Student: The target is a predicted phosphoesterase from a Clostridiales bacterium.

Target sequence: MRILAIADEPSPRLWGELCRDALRDVDIILSAGDLPAKYLSFLTCFTDAPIIYVYGNHDDRYEKEPPEGCLCAEGTVVQIKGVRIFGLGGSVRYRPDGTHMYTEKEMSSRIASYRRMLRNTGGFDILLTHSPIRGFGDQEDMAHRGFQCFGPLLDTWRPAVMVHGHVHQAYTGSHFVRERNWNGIPVINASMAYEFDLPETPNKKEPNRRGVRFMEKASRF

Starting minibinder: MEIEKAALLIADVLIKLGYYGAKIRQFGDNYLISLIREDTKAHVVLRPSEDDPKKWKLKLIRQKKNKSLISTYEIPDVEDVEEMIEKVKEFLK

In silico complex, binder last:
Amino acid sequence: MRILAIADEPSPRLWGELCRDALRDVDIILSAGDLPAKYLSFLTCFTDAPIIYVYGNHDDRYEKEPPEGCLCAEGTVVQIKGVRIFGLGGSVRYRPDGTHMYTEKEMSSRIASYRRMLRNTGGFDILLTHSPIRGFGDQEDMAHRGFQCFGPLLDTWRPAVMVHGHVHQAYTGSHFVRERNWNGIPVINASMAYEFDLPETPNKKEPNRRGVRFMEKASRF
Amino acid sequence: MEIEKAALLIADVLIKLGYYGAKIRQFGDNYLISLIREDTKAHVVLRPSEDDPKKWKLKLIRQKKNKSLISTYEIPDVEDVEEMIEKVKEFLK
């Protein structure tokens, strides 16, 4: 299963005439946030792949003008093509009034509030976030700091992969690290665009009756 | 039929199913049709097939508070509007 992860900055290669060719072999597109809604709606028109997204800290406009033709995974488990995607968007709070900004305590409380849902879905295969794990591919400034509670979340549920954005390739240059490993779990920075093959989920369980359902039919008529 | 006219027909079908607030966006030869009905959002992508521009691809998305569904179809004959409409109706009913 081929995944395209995107975040933070539109790809000039994708936002142009070659989009259809670039997306030909992509099964699922994951947006880790801070992308224009119009860019996501553009992409969905050039592929059969579902586009699953979370909010970045700059996506306040999504509330009124959402990415049409895309599926929001914020605070829920999206199940598509046999893949379960749990979404936790937003960043560390660096403005008192910021939308989709959380303190460590607030994010930890969000995760705790989803425990029953996650049991009902049998866990998840992909953790889709905007922010990285604190101390694990983040930066020291308040705005780019990650969340500590994402570490235990991965340790408890053991998904196949975590995908995040927020730490941009443009800021780190040649020192940019695309992939890291958290106790055997790949952690992927989706900045701009990155394609990968989805690894197998350890101890995968069948979703139960309370998971979000998606039915995909690829059919000829 | 022209793909633009088919996009307008899809919007009319959804209006007859009780959807409202139609938005039709065009990106090249591709159309994104979006409508709302109470707690449901409908999105339809209608586009030429990659391999044969006389065939169409149809991506249907139904978003509800507790459940979202997606399905994709290839319409093998662009003149088979009835088949396209039945797929839209069945999925977004």

Tutor: All the structures and effects we discuss are computed, not measured in experiments.

Student: What do the binder swaps R25Y and K59R do?

Tutor: Predicted affinity falls. Y25, on strand 1, gains contact with the target's K38 and E68. On strand 4, K59 hydrogen-bonds to the target's T44 side chain and the backbone of T44, T47 and A49. R59 forms a salt bridge with target D48 but loses the bonds to A49 and the T44 side chain, possibly a poor trade.

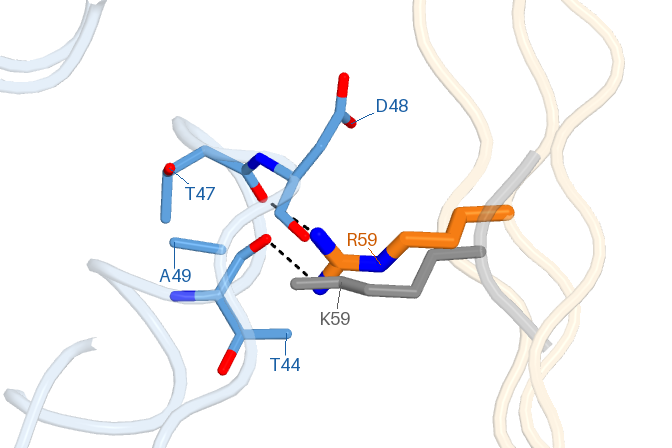
K59R beside target T44, T47, D48 and A49, with the old side chain gray, the new one orange and target residues blue. The close-ups each come from a single predicted structure, whose polar contacts are dashed; the text counts only contacts that most of the models share.

Student: And Q63Y with E83T?

Tutor: Predicted affinity holds about level, so we keep the starting design. On strand 4, Q63 hydrogen-bonds to the target's C70 backbone. With the binder repositioned, Y63 bonds to the C72 backbone instead and rests against L71. Position 83, in helix 2, has no lasting target contact either way.

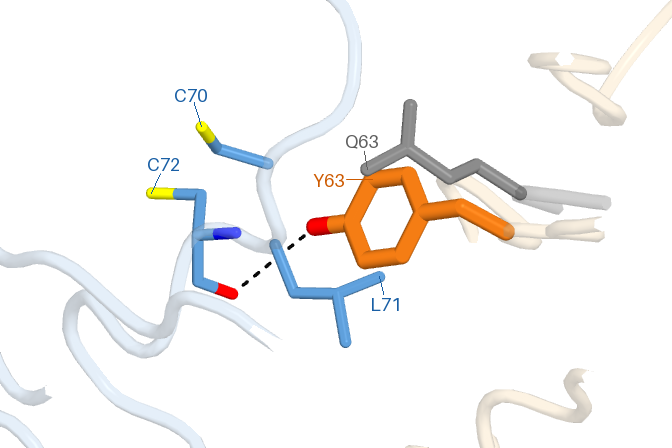
Q63Y with target C70, L71 and C72.

Student: What about S68N and T72I, both on strand 5?

Tutor: The modelled interaction gets much weaker. Position 68 only grazes the target before and after. T72 lies against target D48, a contact I72 gives up, and the binder's K59 loses part of its hydrogen bonding. Disturbing that polar patch may be the cost.

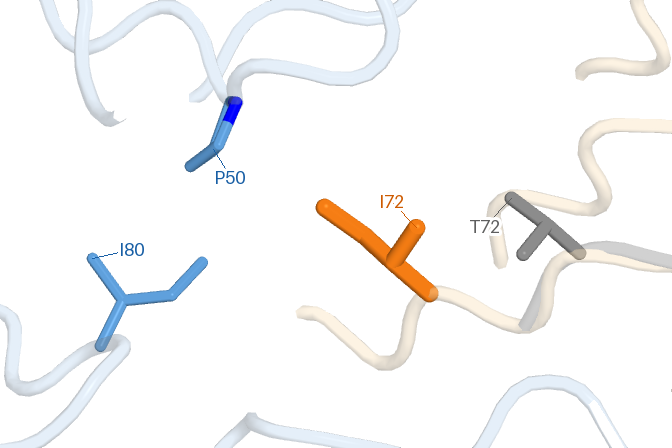
T72I near target P50 and I80, with the old binder overlaid on the new pose.

Student: How do R25T and I75Y fare?

Tutor: Predicted affinity rises, making this the best design so far. R25 only brushes the target's S41 and E68, and T25 makes no persistent contact. Neither does position 75, on strand 5, before or after. The binder shifts on the target, but the contacts don't explain the gain.

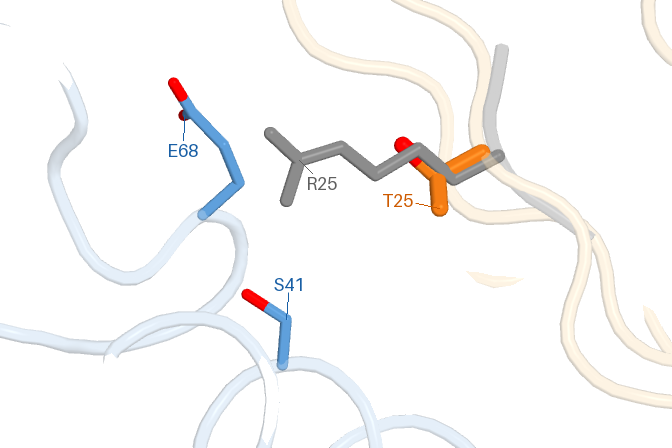
R25T near target S41 and E68.

Student: Suppose we add Q63I, L69S and E74I to that.

Tutor: Together they are predicted to stabilize the complex, and all three carry forward. Position 63 moves from the target's L71 to nestle against G69 and C70. On strand 5, S69 just reaches target L71, while I74 meets D48. Removing a glutamate near that aspartate may ease repulsion, and the binder's S34 also gains a hydrogen bond to target E68. No single swap can take the credit.

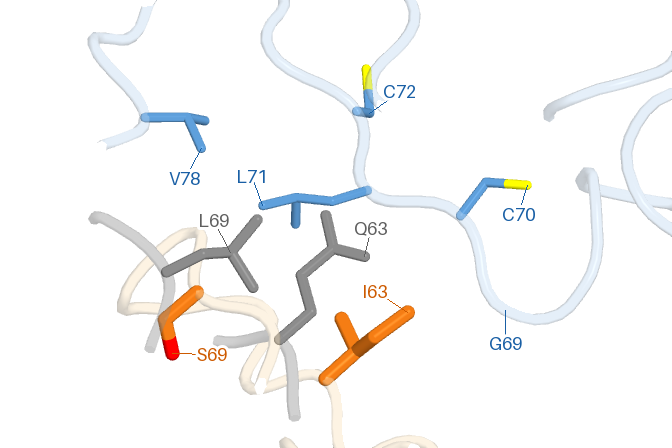
Q63I and L69S with target G69, C70, L71, C72 and V78.

Student: What happens with L32S and K57M?

Tutor: Predicted affinity drops sharply. L32, on strand 2, covers the target's C45 and E68, whereas the small serine hardly reaches C45. On strand 4, uncharged M57 cannot keep the lysine's salt bridge with target D48. Lost packing and lost charge pairing could both contribute.

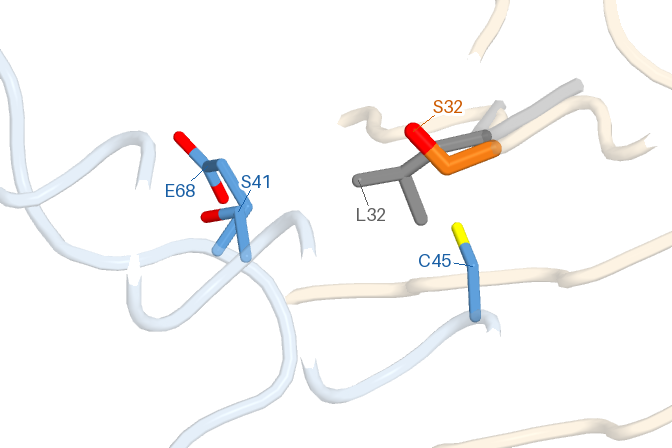
L32S with target S41, C45 and E68.

Student: And F27M with I70V?

Tutor: The modelled interaction becomes far weaker. F27, on strand 1, lies across the target's helical residues K38, S41, F42 and C45, and methionine keeps all but K38. V70, on strand 5, still touches target L71. The contacts change little, so perhaps a flat ring and a larger side chain at 70 simply fill the space better.

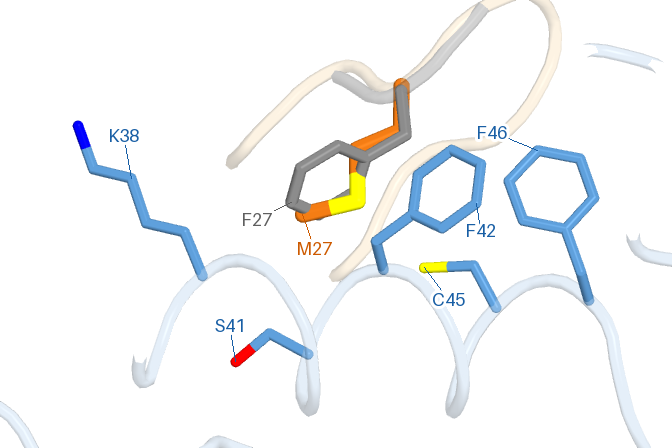
F27M against target K38, S41, F42, C45 and F46.

Student: What comes of H43Q, K67I and I70S?

Tutor: They are predicted to destabilize the complex considerably. On strand 3, Q43 preserves histidine's hydrogen bonds to the target's E68 and G69 backbone, but not its packing against G69. Loop position 67 stays clear of the target. S70 gives up isoleucine's close contact with target L71, plausibly leaving a hydrophobic spot uncovered.

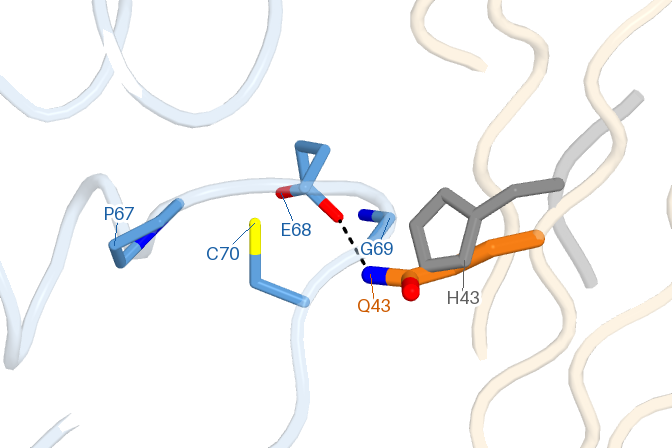
H43Q with target P67, E68, G69 and C70.

Student: How about K59H and I74V?

Tutor: Predicted affinity is essentially unchanged, and neither swap is kept. H59 loses lysine's hydrogen bonds to the target's T44 and T47 backbone and leans on D48 instead. V74 touches D48 as isoleucine does. New packing against target T44 and P50 may compensate, so those bonds look replaceable.

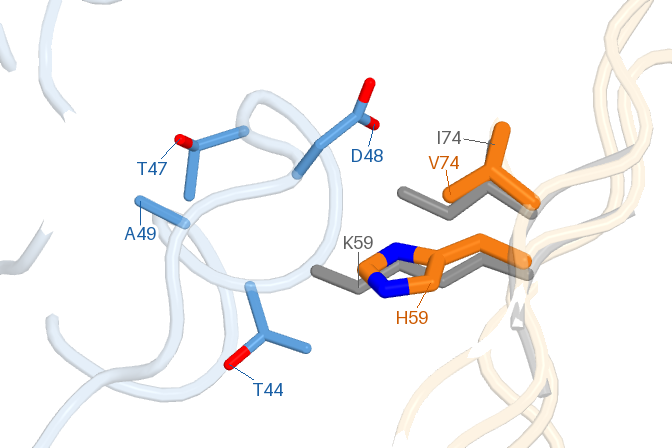
K59H and I74V with target T44, T47, D48 and A49.

Student: What do V45N, S69T and I70R give?

Tutor: A large decrease in predicted affinity. N45, on strand 3, still meets the target's C45, but with a polar amide replacing a hydrophobic group. T69 has no stable contact. R70 hydrogen-bonds to the target's G69 backbone, yet brings a charge against L71 and M215. The likely problem is burying polar groups against nonpolar surfaces.

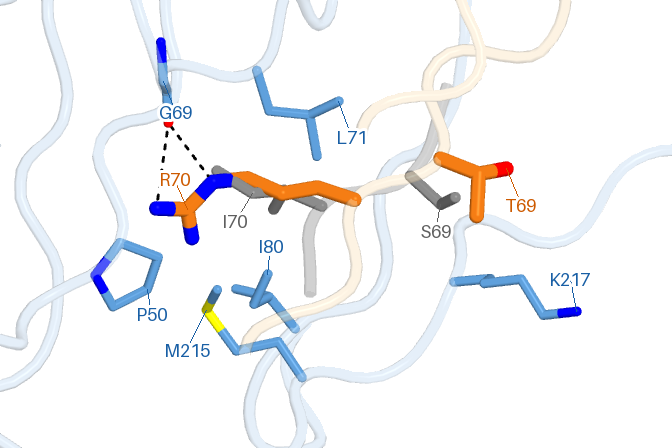
I70R and S69T with target P50, G69, L71, I80, M215 and K217.

Student: And F27E, L32F and I74P?

Tutor: Predicted affinity falls steeply. The binder can't be placed reliably, so its new contacts are unknown. Glutamate would put a charge where F27 meets the target's F42 and C45, phenylalanine could crowd the space L32 fills, and proline could disrupt strand 5.

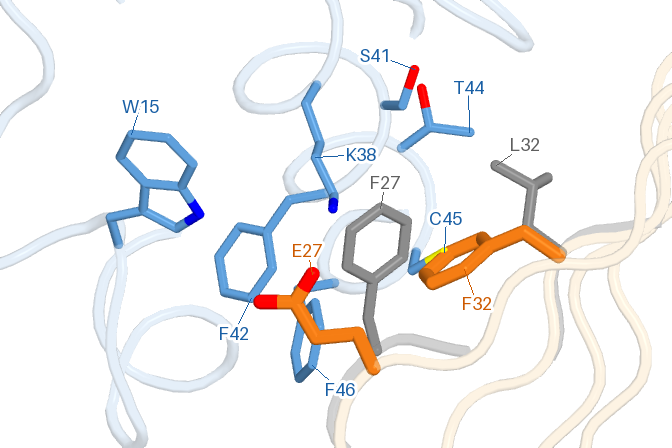
F27E and L32F near target S41, F42, C45 and F46, with the variant overlaid on the earlier design's pose.

Student: What is the effect of H43N and I63L?

Tutor: The modelled interaction gets weaker. N43 reproduces histidine's contacts with the target's E68 and G69, while L63 keeps G69 but loses C70. Shape may matter along this target loop, since leucine branches farther from the backbone than isoleucine and asparagine lacks the ring.

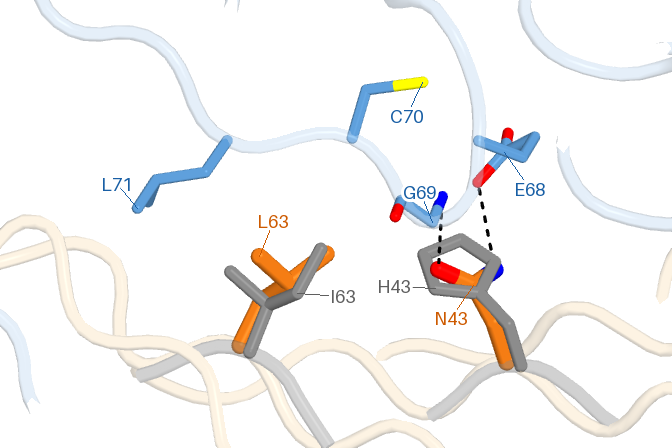
H43N and I63L beside target E68, G69, C70 and L71.

Student: How does the design with S34A and K41E do?

Tutor: Predicted affinity decreases. On strand 2, A34 touches the target's E68 but lacks the hydroxyl that hydrogen-bonds to it. K41, on strand 3, only skims target P66, and E41 makes no regular contact. The lost bond may matter, as may extra negative charge near this acidic loop.

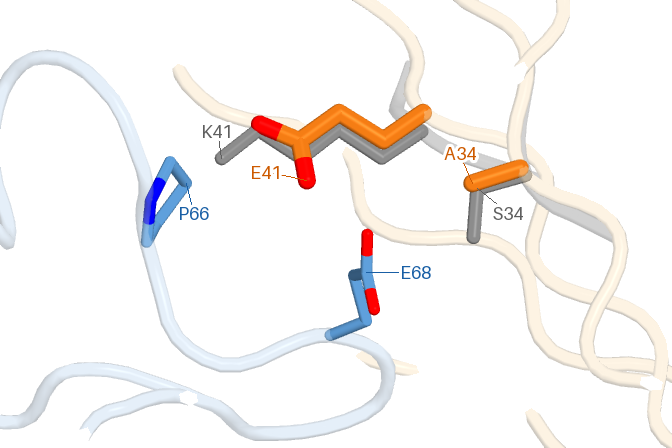
S34A and K41E near target P66 and E68.

Student: What about L32F, S34Y and I61S?

Tutor: The modelled interaction weakens greatly. No trustworthy binding arrangement emerges, so I can only infer why. Two aromatic rings may not fit where L32 and S34 meet the target's C45 and E68, and serine would shorten the strand 4 side chain covering G69. Both designs containing L32F lose a defined pose, though neither isolates it.

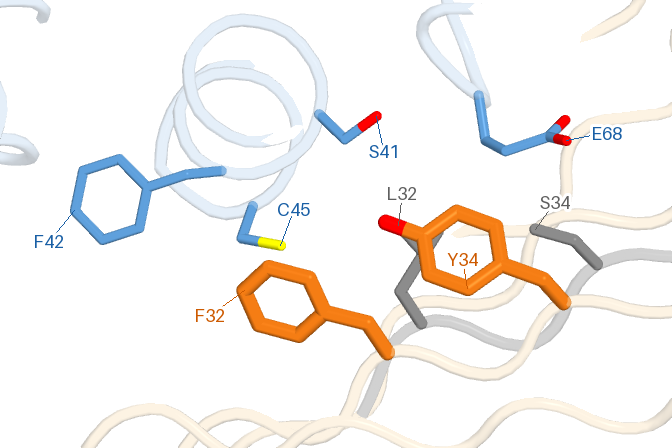
L32F and S34Y with target S41, F42, C45 and E68.

Student: And N30A with I70M?

Tutor: Predicted affinity increases, and this becomes the best design so far. A30, on strand 2, keeps asparagine's contacts with the target's C45 and F46 without bringing a polar amide to them. The longer, flexible M70 reaches target P50 as well as L71, and the binder's R47 now touches target F46. Better hydrophobic matching probably helps, through either swap or both.

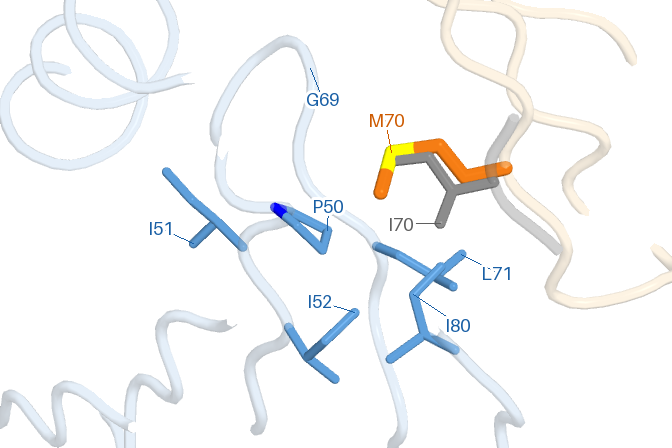
I70M with target P50, I51, I52, G69, L71 and I80.

Student: What do K23R and S34D do to that design?

Tutor: They are predicted to destabilize the complex. On strand 1, R23 retains lysine's salt bridge with the target's E68 but loses its close packing there. D34 replaces serine's hydrogen bond with a negative charge beside that same glutamate, so repulsion is a likely cause.

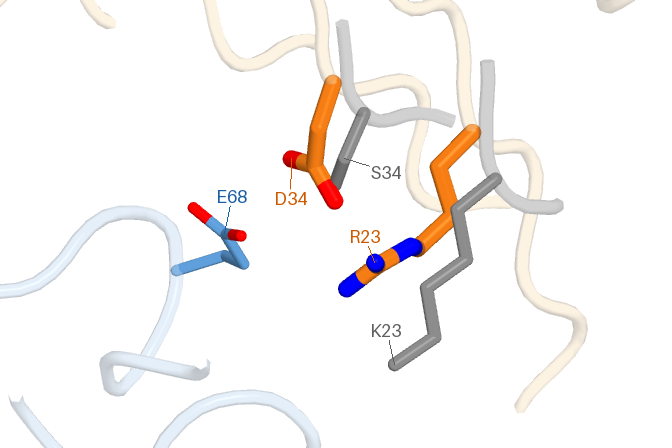
S34D and K23R around target E68.

Student: And Y20K with K57Y?

Tutor: Predicted affinity stays about the same, so neither is adopted. Binder loop position 20 has no sustained target contact with either residue. Y57 replaces the salt bridge to target D48 with a hydrogen bond, which suggests a neutral donor can serve there.

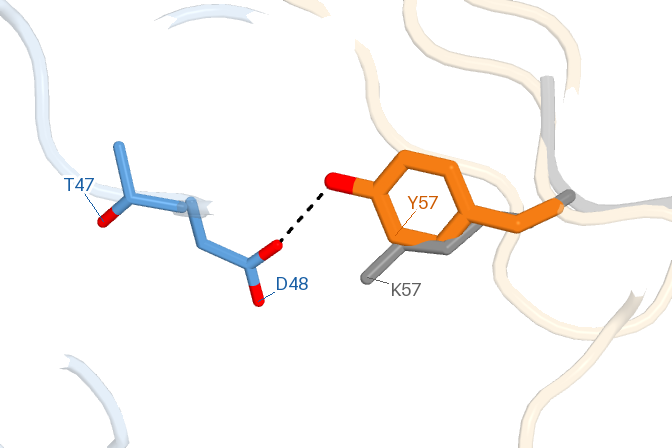
K57Y with target T47 and D48.

Student: Which design is best overall?

Tutor: The one carrying R25T, I75Y, Q63I, L69S, E74I, N30A and I70M. Its predicted affinity is far above the starting design's, and its interface is modelled with confidence.

Final sequence: MEIEKAALLIADVLIKLGYYGAKITQFGDAYLISLIREDTKAHVVLRPSEDDPKKWKLKLIRIKKNKSSMSTYIYPDVEDVEEMIEKVKEFLK

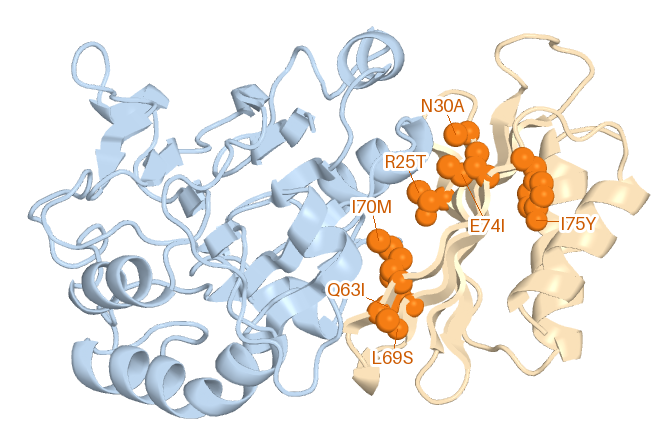
The final complex, with the target pale blue, the binder pale orange and side chains that differ from the start as orange spheres.

Student: So what does this target want from a binder?

Tutor: The predictions favor a sheet with hydrophobic patches and well-placed polar partners, although the swaps come in groups, so individual preferences are inferred. The binder's F27, A30, L32 and V45 cover the target's helical patch around C45 with an aromatic ring and smaller nonpolar side chains. Binder I61 and I63 cover target G69, and a long hydrophobic residue at 70, such as methionine, spans P50 and L71.

The target's E68 suits a positive charge at binder position 23, a small hydrogen-bond donor at 34 and histidine at 43. Target D48 suits lysine or tyrosine at 57 and isoleucine or valine at 74. K59 bonds to the nearby target backbone, though histidine appears tolerated.

The predictions argue against acidic residues near the target's E68, polar or charged replacements at binder positions 27, 32, 45 and 70, and bulky rings at 32 and 34.